# Editing a nanobody against Helicobacter pylori SSB

The target is the SSB domain of Helicobacter pylori single-stranded DNA-binding protein: MFNKVIMVGRLTRNVELKYLPSGSAAATIGLATSRRFKKQDGTLGEEVCFIDARLFGRTAEIANQYLSKGSSVLIEGRLTYESWMDQTGKKNSRHTITADSLQFMD

The starting binder is a nanobody: EVQLVESGGGLVQPGGSLRLSCAASGFISLSGAFIHWVRRAPGKGEELVARLNPKHRTTYYADSVKGRFTISADISKNTAYLQMNSLRVEDTAVYYCARVRFPPGANINADPETHWGQGTLVTVSS

The site comprises a helical stretch of the target from Arg58 to Tyr66, the following loop, and a strand and tail from Ser101 to Asp106. The nanobody surrounds target Tyr66 with side chains, while its CDR3 loop pairs with the strand through backbone hydrogen bonds. Numbering is sequential along each chain, without an antibody scheme.

All structures and effects on binding here come from a prediction model, not from experiments.

## 1. Alanine 106 to lysine, asparagine 109 to leucine

Binder Ala106 shares a backbone hydrogen bond with target Phe104, while Asn109 hydrogen-bonds to target Arg58 and Thr59. Predicted binding is essentially unchanged, so the start remains the running best. Those bonds disappear and Lys106 only grazes the strand, but Leu109 rests against Arg58, perhaps compensating.

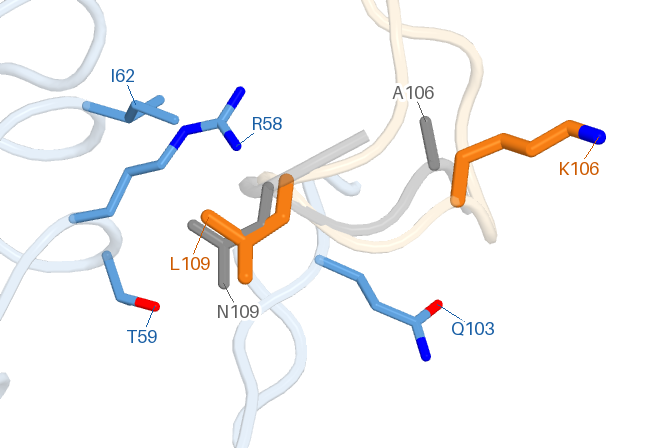
Asparagine 109 to leucine and alanine 106 to lysine, old side chains gray and new orange, with target Arg58, Thr59, Ile62 and Gln103 in blue. Throughout, dashed lines are the polar contacts of just the one model drawn; the description keeps to bonds found in a majority of the models.

## 2. Lysine 55 to arginine, asparagine 109 to glycine

In CDR2, Lys55 forms a salt bridge with target Asp106; Asn109 bonds to the helix as before. This variant comes out behind in the prediction. It has no reliable placement on the target, so contacts cannot explain the loss.

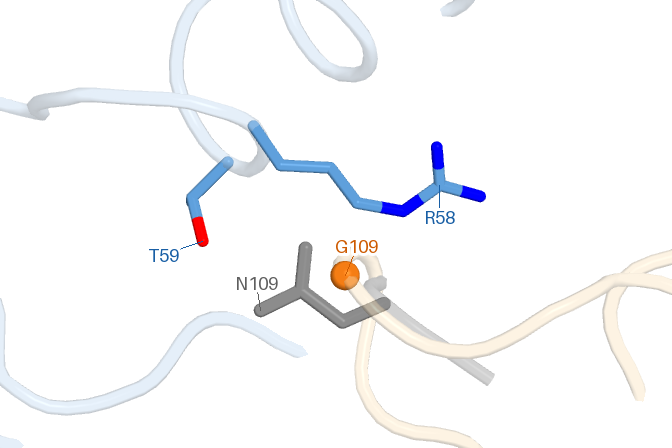
Asparagine 109 to glycine, beside target Arg58 and Thr59.

## 3. Lysine 55 to arginine, proline 104 to arginine

The edit to salt-bridging Lys55 returns with one to binder Pro104, which brushes target Phe104 and Asp106. Predicted binding is improved, making this the running best. Arg55 keeps the salt bridge and lies against Asp106, while Arg104 contacts target Met105 and hydrogen-bonds to its backbone. Long, positive hydrogen-bond donors plausibly suit this acidic tail, though neither edit is tested alone.

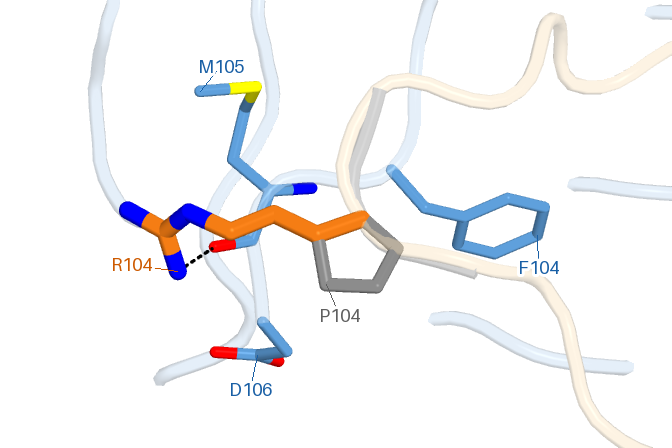
Proline 104 to arginine, with target Phe104, Met105 and Asp106.

## 4. Asparagine 109 to leucine, alanine 110 to aspartate

Binder Asn109 bonds to target Arg58 and Thr59, and its neighbor Ala110 just reaches Arg58. The result is a far poorer predicted binder, with no dependable bound arrangement. An aspartate near an arginine might seem attractive, but there are no reliable contacts to show what happens here.

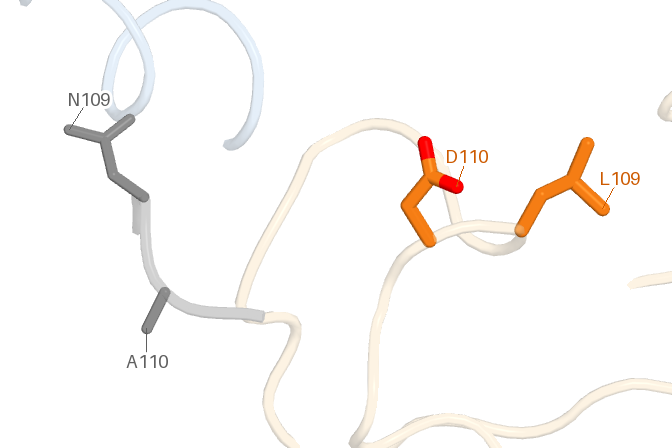
Asparagine 109 to leucine and alanine 110 to aspartate, with the old binder laid onto the new pose.

## 5. Asparagine 107 to serine, asparagine 109 to leucine

Binder Asn107 skims target Ser101, Leu102 and Gln103, while Asn109 bonds to the helix. Predicted binding is sharply reduced, and the nanobody's position becomes uncertain. Removing both asparagines may disturb the shape of CDR3.

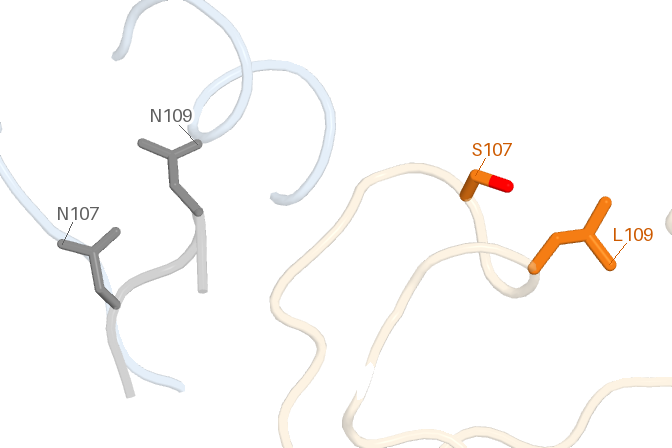
Asparagine 107 to serine and asparagine 109 to leucine, with the old binder superimposed on the new pose.

## 6. Asparagine 109 to leucine, aspartate 111 to isoleucine

Helix-bonding Asn109 now changes alongside binder Asp111, which lightly touches target Arg58. The pair comes out ahead in the prediction and joins the running best. Leu109 leans on Arg58, whose long side chain offers some nonpolar surface, and Ile111 makes no lasting target contact. Given its mixed history, the leucine's effect probably depends on the surrounding loop.

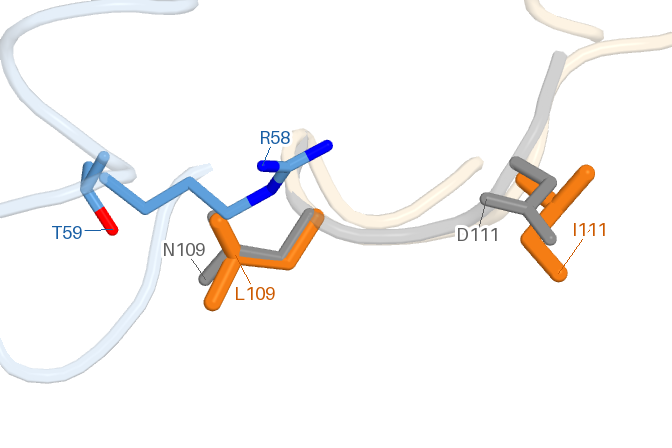
Asparagine 109 to leucine and aspartate 111 to isoleucine, with target Arg58 and Thr59.

## 7. Alanine 106 to phenylalanine, isoleucine 108 to valine

Both binder residues pair with the target strand through their backbones, and Ile108 also nestles among target Thr59, Ile62, Ala63, Leu102 and Phe104. These edits are predicted to be very harmful, leaving no trustworthy pose. Valine may underfill that largely hydrophobic patch, or phenylalanine may crowd the strand.

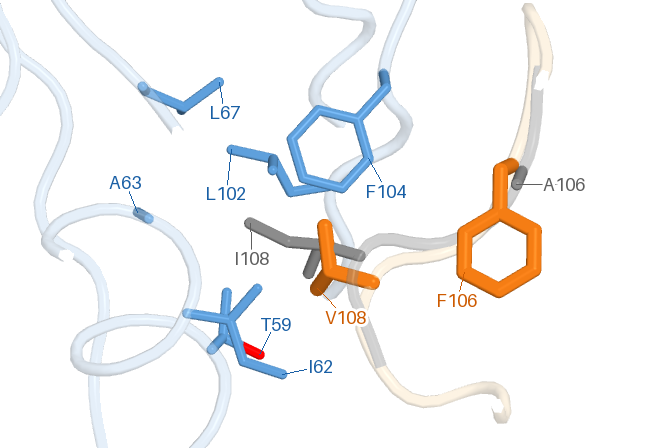
Isoleucine 108 to valine and alanine 106 to phenylalanine, with target residues including Ile62, Leu102 and Phe104.

## 8. Threonine 58 to leucine, proline 103 to methionine

Binder Thr58 sits against target Ser68, and Pro103 grazes target Phe104. This variant is a poorer predicted binder. Both new side chains make only marginal contact. Elsewhere, binder His56 trades its hydrogen bond to target Asp106 for one to the Lys69 backbone, Ile108 loses target Thr59, and Arg55 approaches the like-charged target Arg10. That rearrangement may explain the cost.

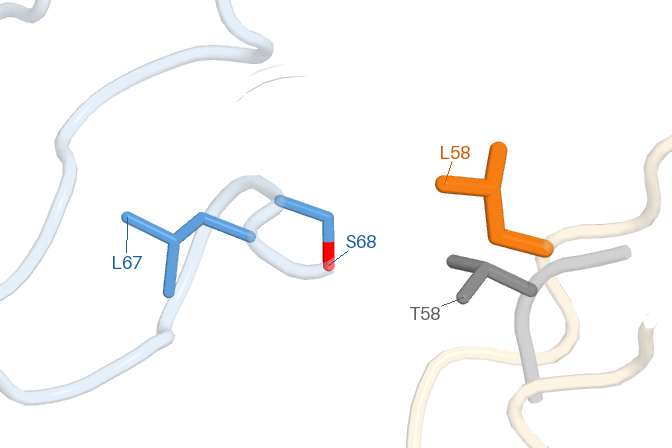
Threonine 58 to leucine, near target Leu67 and Ser68.

## 9. Threonine 58 to alanine, arginine 101 to phenylalanine

Thr58, resting on target Ser68, changes again, now with binder Arg101, which has no stable target contact. The edits are predicted to be helpful and are carried forward. Ala58 hardly reaches Ser68 and Phe101 finds no steady partner, so the contacts do not explain the gain.

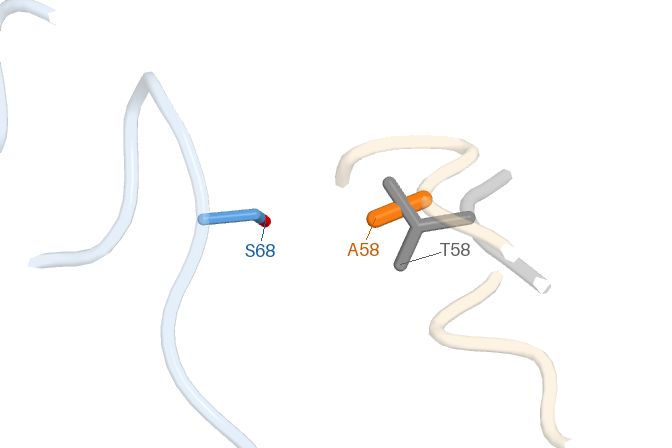
Threonine 58 to alanine, near target Ser68.

## 10. Serine 31 to alanine, alanine 110 to aspartate

Neither binder residue consistently touches the target at this stage. Predicted binding is about the same, and the running best stands. The replacements also stay off the target, although binder His56 gains contacts with target Gly70 and Asp106. Aspartate 110 appears tolerable here, suggesting that the loss in variant 4 depends on context.

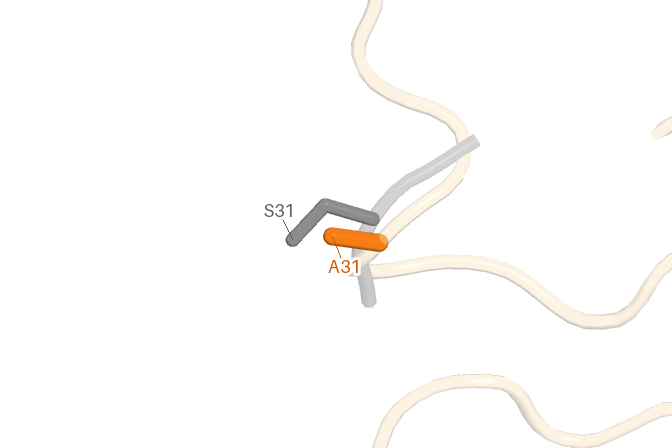
Serine 31 to alanine, with no target residue close enough to draw.

## 11. Proline 54 to valine, arginine 57 to glycine

These two CDR2 residues have no regular contact with the target. The variant is a better predicted binder and becomes the running best. Val54 and Gly57 make no steady contact either, so the benefit may be indirect: removing proline and adding glycine could relax the loop carrying Arg55 and His56.

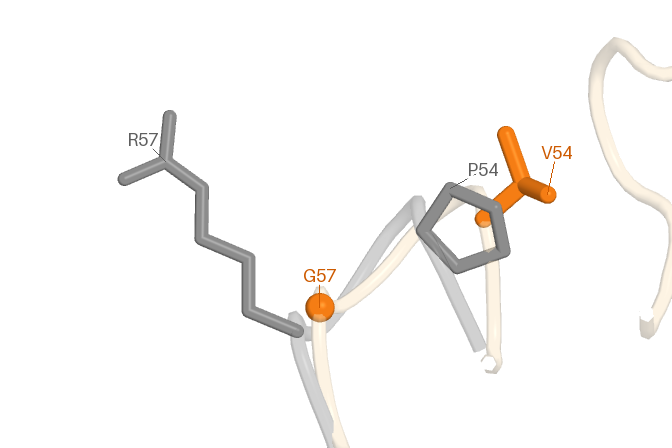
Proline 54 to valine and arginine 57 to glycine, with no target residue in drawing range.

## 12. Phenylalanine 102 to isoleucine, isoleucine 108 to tyrosine

Binder Phe102 spans target Tyr66 and Phe104, while Ile108 fills the patch between helix and strand. The variant falls far behind in the prediction and has no convincing placement. Losing the aromatic contacts, forcing a larger ring into the patch, or both could be responsible.

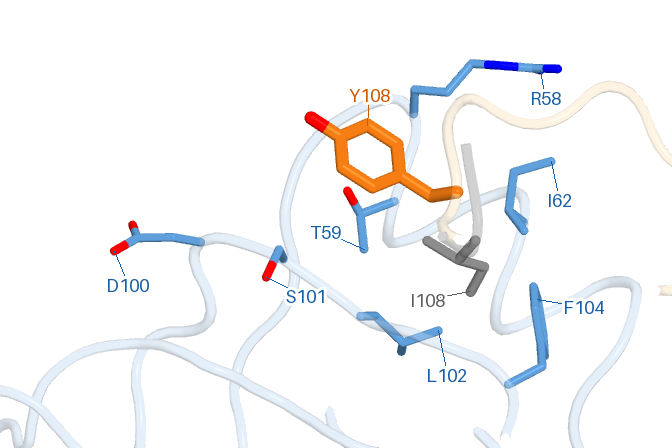
Isoleucine 108 to tyrosine, with target residues including Thr59, Ile62, Leu102 and Phe104.

## 13. Asparagine 53 to histidine, arginine 104 to phenylalanine

Binder Asn53 brushes target Tyr66, Ser68 and Ser71, and Arg104 hydrogen-bonds to the backbone of target Met105. Predicted binding is reduced. His53 keeps the same light contacts, and the new phenylalanine lies against Met105, but its ring cannot donate that bond. This may contribute, along with losses elsewhere, including the hydrogen bond from binder His36 to target Tyr66.

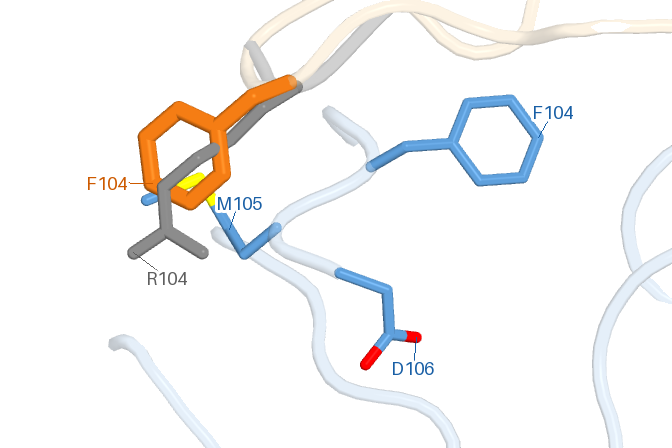
Arginine 104 to phenylalanine, with target Phe104, Met105 and Asp106.

## 14. Phenylalanine 102 to valine, glycine 105 to phenylalanine

Binder Phe102 touches target Tyr66 and Phe104, and Gly105 pairs with the latter's backbone. The combination is predicted to be very harmful, and no reliable complex emerges. Valine may be too short to reach both rings, and a bulky residue may not fit where glycine meets the strand.

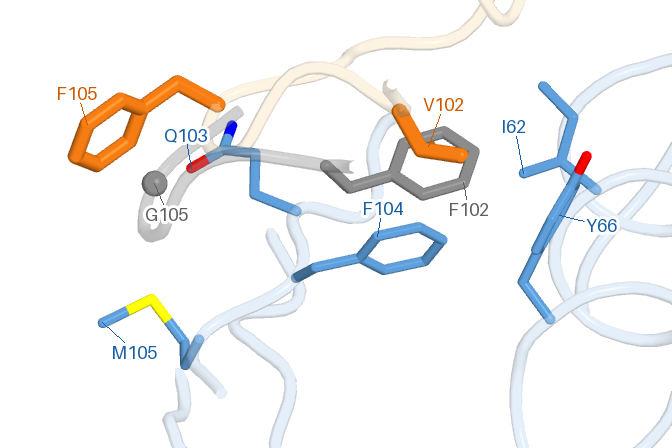
Phenylalanine 102 to valine and glycine 105 to phenylalanine, with target residues including Tyr66 and Phe104.

## 15. Phenylalanine 34 to histidine, leucine 109 to glycine

In CDR1, Phe34 presses against target Tyr66, while binder Leu109 rests on target Arg58. This is a much poorer predicted binder. His34 still touches Tyr66 and bonds to its backbone, and the Gly109 backbone bonds to Arg58. However, Tyr66 loses its hydrogen bond with binder His36 and its packing with Arg51. The new bonds apparently cannot repay the lost nonpolar surface and the disturbance around Tyr66.

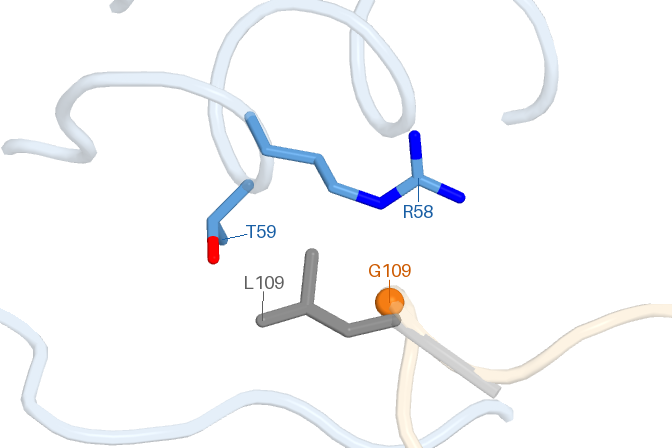
Leucine 109 to glycine, beside target Arg58 and Thr59.

## 16. Phenylalanine 102 to isoleucine, asparagine 107 to valine

Binder Phe102 bridges the two target rings, and Asn107 skims the strand from Ser101 to Phe104. Predicted binding is greatly reduced, with no clear pose. Every variant replacing Phe102 fares similarly, which suggests its ring matters, although each carries a second edit.

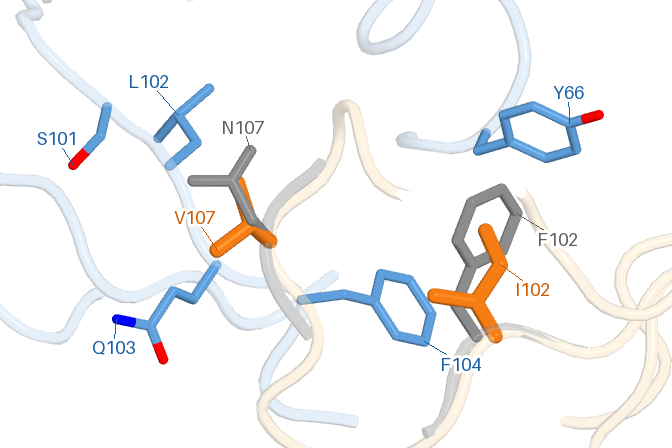
Phenylalanine 102 to isoleucine and asparagine 107 to valine, with target Tyr66 and Ser101 through Phe104.

## The final design and what the target wants

The overall best is variant 11: EVQLVESGGGLVQPGGSLRLSCAASGFISLSGAFIHWVRRAPGKGEELVARLNVRHGATYYADSVKGRFTISADISKNTAYLQMNSLRVEDTAVYYCARVFFPRGANILAIPETHWGQGTLVTVSS

It carries Val54, Arg55, Gly57 and Ala58 in CDR2, and Phe101, Arg104, Leu109 and Ile111 in CDR3. It comes out far ahead of the start in the prediction, with moderate confidence in the modelled interface.

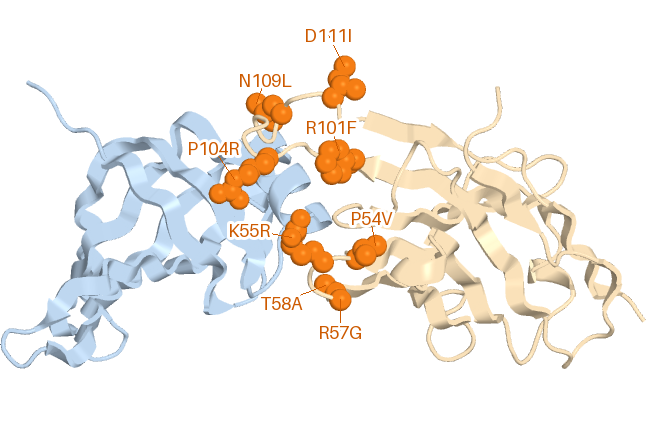
The final complex, target pale blue and binder pale orange, with side chains that differ from the start as orange spheres.

The predictions favor keeping the original core. Binder Phe34, His36, Arg51, Val100 and Phe102 enclose target Tyr66, with the Phe102 ring also reaching target Phe104. Binder Ile108 supplies a branched hydrophobic side chain between helix and strand, and joins the small Gly105 and Ala106 in backbone pairing.

At the edges, they favor binder arginines at 55 and 104 facing target Asp106 and Met105, with His56 also bonding to Asp106. Leucine at 109 suits target Arg58 when the neighboring sequence allows. Loop positions without direct contacts are worth varying too.

The predictions argue against removing the binder's phenylalanines at 34 and 102, resizing Ile108, or placing large rings at 105 and 106. Because every variant pairs two edits, these single-position lessons remain inferences.